# Reshaping a minibinder for a HIT family protein

The target is a HIT family protein from Actinomycetes.

Target sequence: MTDPRMPMSGGVRTDSPEARPEPCLFCDRTRHRILCESANWYVRHDAYAANPGHVELVTKRHVVSLFDLDGAESAELYGVLLYARRLLVAELGAEPDGWTIGVNDGRAAGRSIDHLHVHLIPRWHGDVPDPRGGIRQCVPNCNPDAWAAATPDALAVDHPKETP

Starting minibinder: RGYRDLPAIRGADGRIRVSAVLFELRSARGDVKYLVVVRLETKDDDGDVRSRLYLIYTADRDEAIRRARELQRRLLAEAQ

All structures and binding effects here are computed rather than measured, and may be mistaken.

## 1. Leu55Phe

With Leu55Phe, predicted binding is much stronger, and this candidate becomes the baseline. Leu55, on the binder's fourth strand, rests against Glu76 and Gly79 of a target helix. Phenylalanine keeps those contacts and also reaches the target's Ser38 and Val80. Glycine has no side chain and leaves a hollow on a helix face, which the broad ring probably fills better.

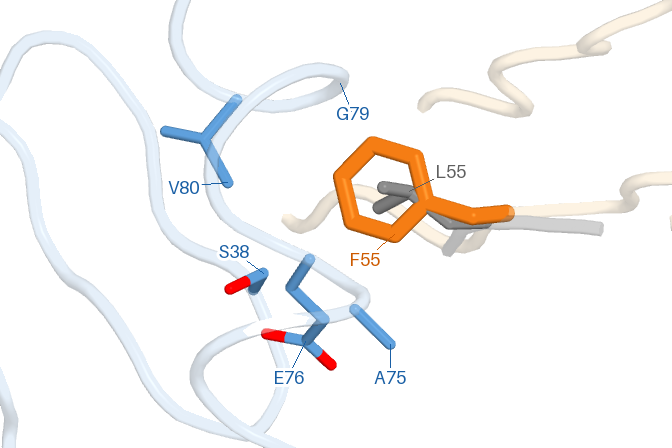
Leu55Phe, with the old side chain in gray, the new one in orange, and target Ser38, Ala75, Glu76, Gly79 and Val80 in blue. The close-ups each come from a single predicted structure, whose polar contacts are dashed; the discussion ignores those that don't recur across predictions.

## 2. Val37Leu/Arg39Lys/Leu53Ile

Val37Leu/Arg39Lys/Leu53Ile badly underperforms the baseline in silico. The binder's Val37 and Arg39, on the third strand, both lean on target Tyr83. Its Leu53, on the fourth, touches target Cys36, Glu37 and Tyr83 and makes a backbone hydrogen bond with Glu37. Each change preserves chemical class, yet the candidate cannot be placed reliably on the target, and this comparison cannot divide the blame.

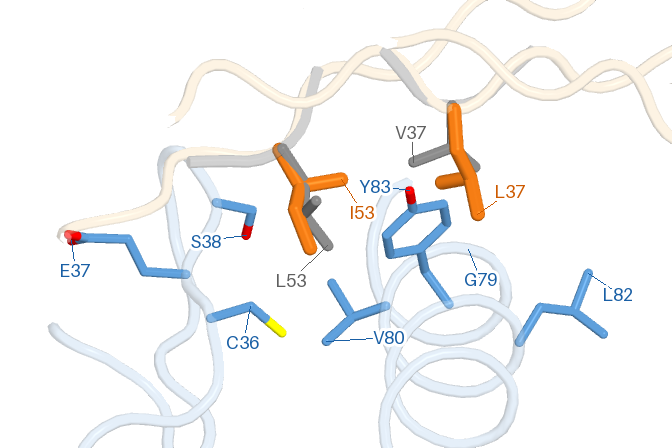
Leu53Ile and Val37Leu, overlaid on the earlier pose, with target Cys36, Glu37, Leu82 and Tyr83.

## 3. Val37Pro/Ser51Thr/Leu53Phe

Predicted binding is far weaker for Val37Pro/Ser51Thr/Leu53Phe, and no convincing complex emerges. In the baseline, binder Ser51 and Leu53 both hydrogen-bond to target Glu37, backbone to backbone, pairing the fourth strand with a target strand. Bulkier side chains might disturb that pairing. Proline, which lacks an amide hydrogen, might also distort the third strand where it meets target Tyr83.

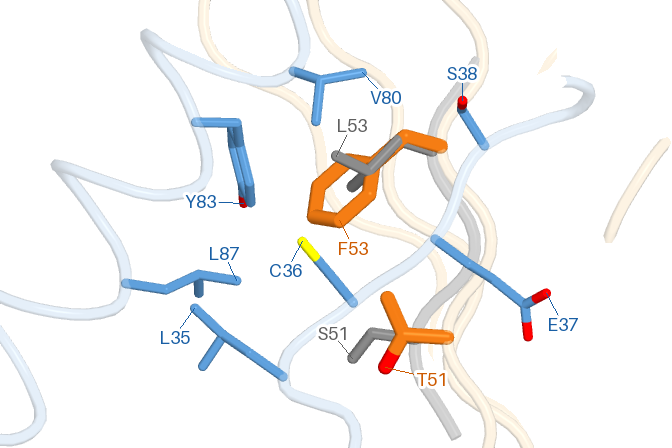
Leu53Phe and Ser51Thr, overlaid on the earlier pose, with target Leu35, Cys36, Glu37 and Tyr83.

## 4. Asp5Trp/Val37Ile/Phe55Ile

Asp5Trp/Val37Ile/Phe55Ile underperforms in silico and docks differently. Asp5, on the binder's first strand, forms a salt bridge with target Arg86, whereas tryptophan finds no lasting partner. Binder position 37 moves from target Tyr83 to Tyr78 and Leu82, and Ile55 only grazes that leucine. Losing the charge pair or the ring could each plausibly let the binder slip.

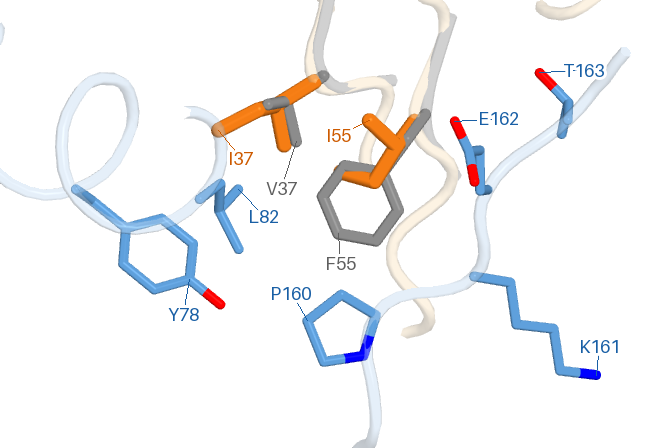
Phe55Ile and Val37Ile, with the old binder overlaid on the new pose, beside target Tyr78, Leu82 and Pro160 to Thr163.

## 5. Ser51Arg

Ser51Arg makes predicted binding much weaker. The serine lies against target Cys36 within the strand pairing, and with arginine there the placement becomes too uncertain to read contacts. A long, positive side chain seems poorly suited to its present surroundings, which include the binder's own Arg39 on the adjacent strand.

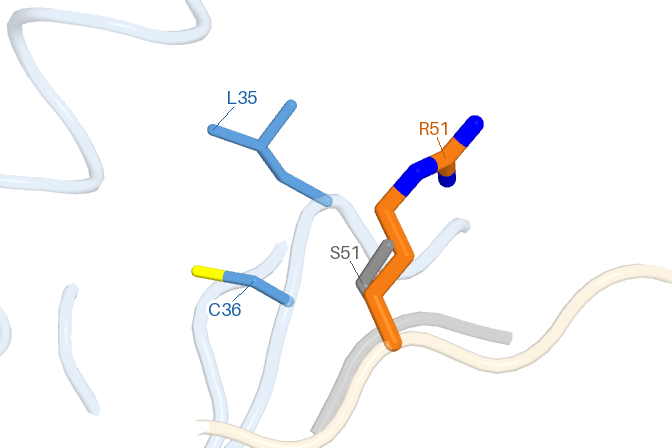
Ser51Arg beside target Leu35 and Cys36.

## 6. Leu53Ile

On its own, Leu53Ile underperforms heavily in silico, leaving no dependable pose. Leucine here spans the target strand, at Cys36 and Glu37, and the target helix, at Tyr83. Isoleucine has the same volume but branches next to the backbone, so shape appears to matter beyond hydrophobicity. This change could be enough to explain candidate 2.

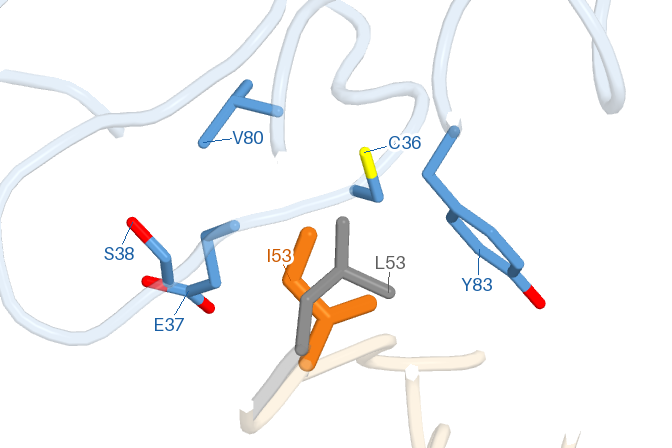
Leu53Ile among target Cys36, Glu37, Ser38, Val80 and Tyr83.

## 7. Arg39Thr

Arg39Thr also gives far weaker predicted binding, with no trustworthy docking. Arginine lays its long side chain against target Tyr83. Threonine generally suits a strand, but it is probably too short to cover that ring.

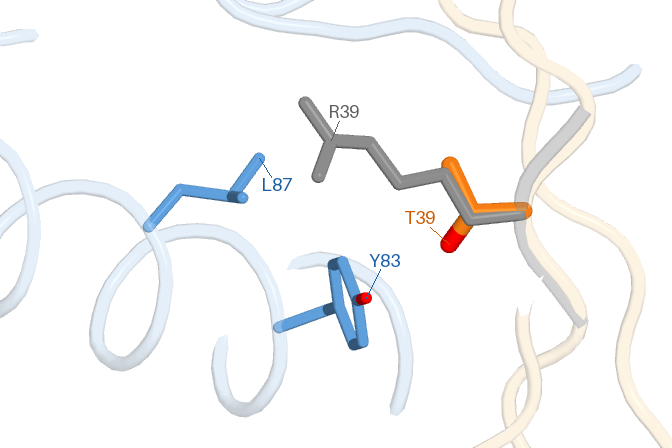
Arg39Thr, overlaid on the earlier pose, with target Tyr83 and Leu87.

## 8. Arg52Thr

Arg52Thr outperforms the baseline by a wide margin in silico and is carried forward with Phe55. Arg52, on the binder's fourth strand, contacts target Glu37 but brings its positive charge close to target Lys60. Threonine only brushes Glu37, and binder Leu25 also eases away from target Tyr78. Relief of charge repulsion likely outweighs the lost packing, and threonine's preference for strands may steady the paired segment.

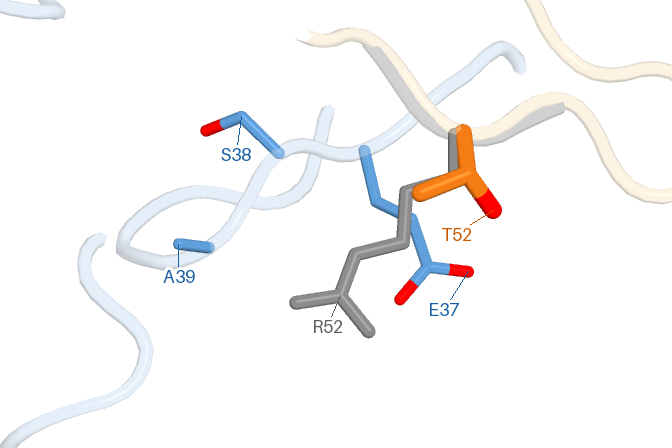
Arg52Thr beside target Glu37, Ser38 and Ala39.

## 9. Lys33Ile

Predicted binding is much weaker after Lys33Ile. Neither side chain at this third-strand position holds a contact with the target, and binder Leu25 actually settles back against target Tyr78. The contacts do not explain the loss.

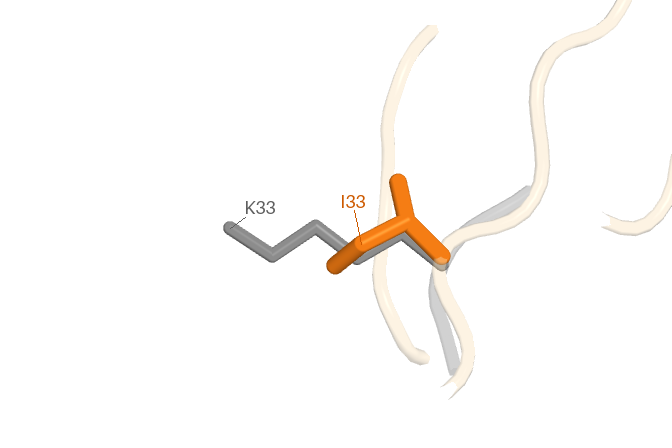
Lys33Ile, with no target residue near enough to draw.

## 10. Arg1Lys/Val21Ile/Leu25Met

The candidate Arg1Lys/Val21Ile/Leu25Met underperforms in silico. Binder position 1, in a loop, has no stable target partner either way. On the second strand, Ile21 meets target Tyr83 and Arg86 just as valine does, and Met25 skims target Tyr78 like the leucine it replaces. With the contacts unchanged, no cause stands out.

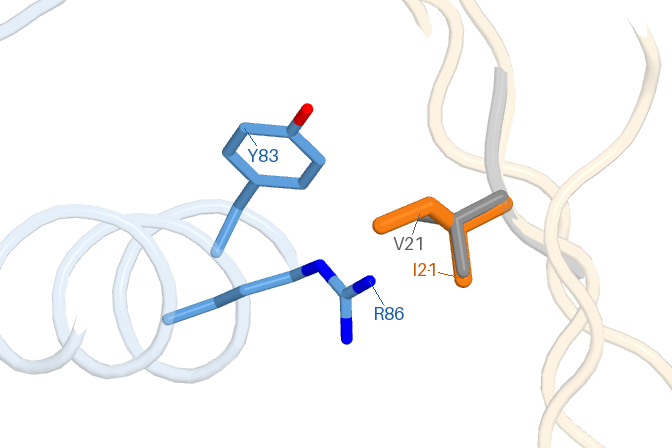
Val21Ile against target Tyr83 and Arg86.

## 11. Asp5Glu

Asp5Glu weakens predicted binding. The salt bridge to target Arg86 survives, and binder Leu25 regains its packing against target Tyr78, so no lost contact accounts for the result. Perhaps the longer, more flexible glutamate makes the same bridge with poorer geometry.

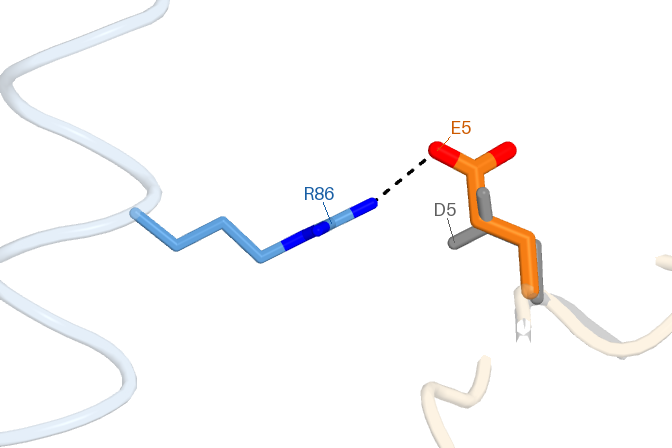
Asp5Glu beside target Arg86.

## 12. Asp62Ala

Asp62Ala leaves predicted binding about the same, and the baseline stands. The position lies in the binder's first helix, where neither residue engages the target, so this charge appears dispensable.

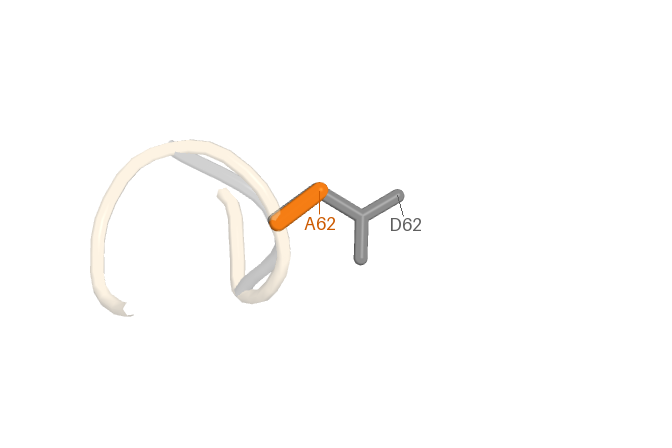
Asp62Ala, with the old binder overlaid on the new pose and no target residue close enough to show.

## 13. Asp5Arg/Leu25Val/Leu53Gln

In silico, Asp5Arg/Leu25Val/Leu53Gln underperforms severely and yields no credible complex. In the baseline arrangement, binder Arg5 would face target Arg86, turning attraction into repulsion, and Gln53 would put a polar amide between target Cys36 and Tyr83. Val25 shortens a side chain that scarcely reaches target Tyr78. The first two changes look more damaging, though none is tested alone.

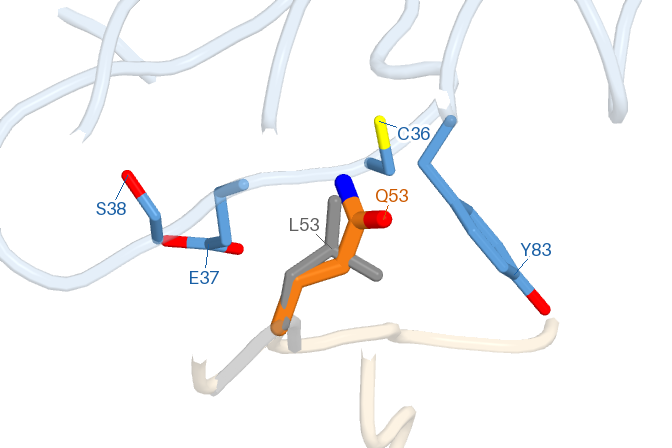
Leu53Gln, overlaid on the earlier pose, with target Cys36, Glu37, Ser38 and Tyr83.

## 14. Asp5Ser

With Asp5Ser, predicted binding is far weaker. Serine still hydrogen-bonds to target Arg86, but a neutral hydroxyl cannot form a salt bridge. Alongside the glutamate result, this suggests that both the charge and the length of aspartate matter.

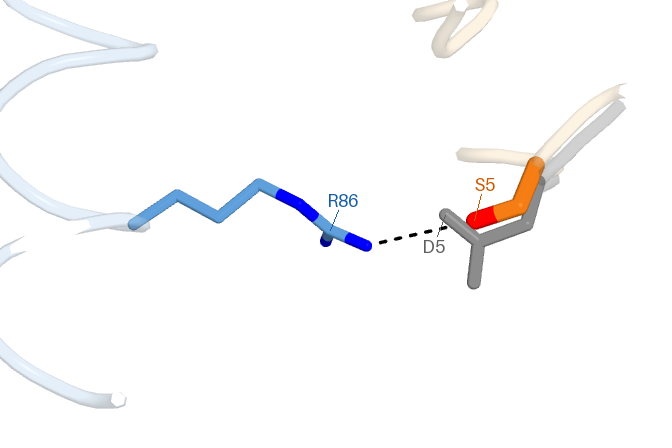
Asp5Ser beside target Arg86.

## 15. Arg39Glu/Asp44Asn/Ser51Arg

Arg39Glu/Asp44Asn/Ser51Arg outperforms the baseline in silico, and all three changes are kept. Binder Glu39 retains the packing against target Tyr83 and adds a hydrogen bond to it. Binder Arg51 preserves the contact with target Cys36 and the backbone pairing with Glu37, while newly reaching target Leu87 and hydrogen-bonding to the backbone of target Leu35. Position 44, on the binder's third strand, makes no persistent contact before or after.

Ser51Arg alone is strongly unfavorable in candidate 5, so its effect depends on context. A plausible reading is that Arg39Glu replaces a repelling neighbor with an attractive one. However, Arg52Thr has also removed a nearby positive charge since then, and Asp44Asn comes along too, so no single change can take the credit.

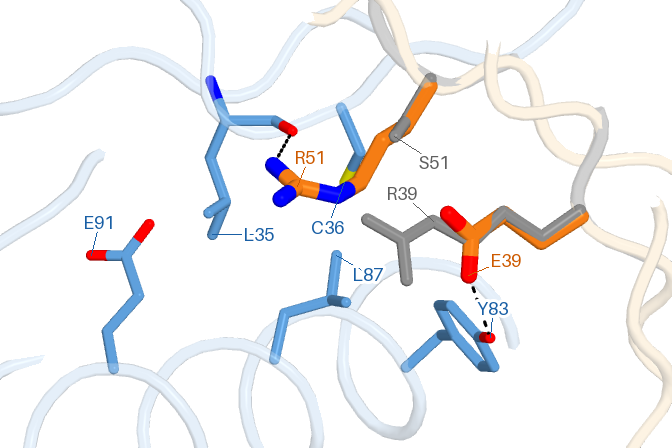
Ser51Arg and Arg39Glu with target Leu35, Cys36, Tyr83, Leu87 and Glu91.

## 16. Arg10Gln

Arg10Gln roughly matches the baseline in silico and is not adopted. This binder loop position has no consistent target contact with either side chain, which fits the neutral result.

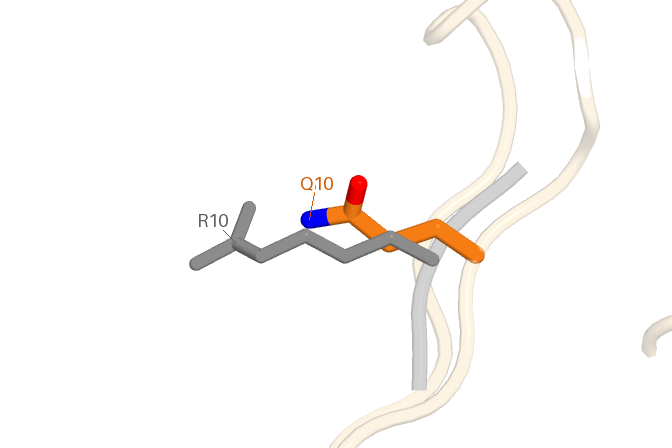
Arg10Gln, with no target residue near enough to draw.

## What the target wants

The best design is candidate 15, which carries Arg39Glu/Asp44Asn/Ser51Arg/Arg52Thr/Leu55Phe relative to the start. Its predicted binding is much stronger than the starting design's, and its interface is modelled with confidence.

Final sequence: RGYRDLPAIRGADGRIRVSAVLFELRSARGDVKYLVVVELETKNDDGDVRRTLYFIYTADRDEAIRRARELQRRLLAEAQ

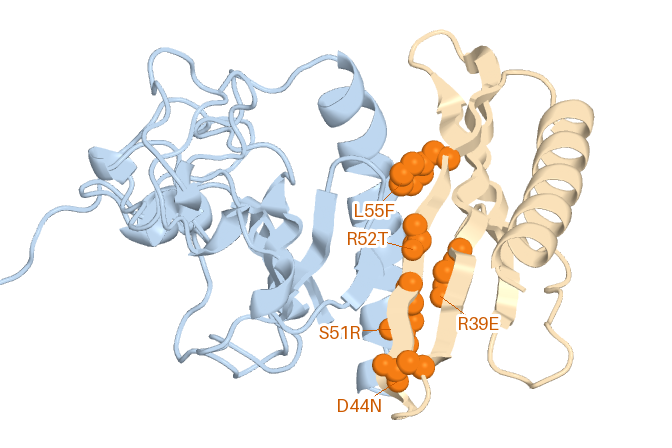
The final complex, with the target in pale blue, the binder in pale orange and the side chains that differ from the start as orange spheres.

The predictions favor a binder sheet that pairs its fourth strand with the target's backbone at Glu37, through binder positions 51 and 53, and covers the neighboring target helix. Position 53 does best as leucine, bridging strand and helix, and position 55 as phenylalanine, lying over target Gly79. The binder's Val21, Val37 and Phe23 supply hydrophobic cover for target Tyr83 and Leu82.

Around that core, the predictions favor binder Asp5 opposite target Arg86, a side chain at 39 long enough to reach target Tyr83, and a small, neutral threonine at 52. Arginine at 51 is favored in the company of Glu39, Asn44 and Thr52. Binder Arg50 forms a salt bridge with target Glu37, despite lying near target Arg29, and binder Tyr57 hydrogen-bonds to the backbone of target Ala75, though these two and Phe23 are never varied.

The predictions disfavor positive charge near target Lys60, loss of the aspartate at 5, and side chains that branch next to the backbone at 39 or 53. They also argue against isoleucine in place of binder Lys33, for reasons the contacts leave open. Closer packing against target Tyr78 brings no evident predicted benefit.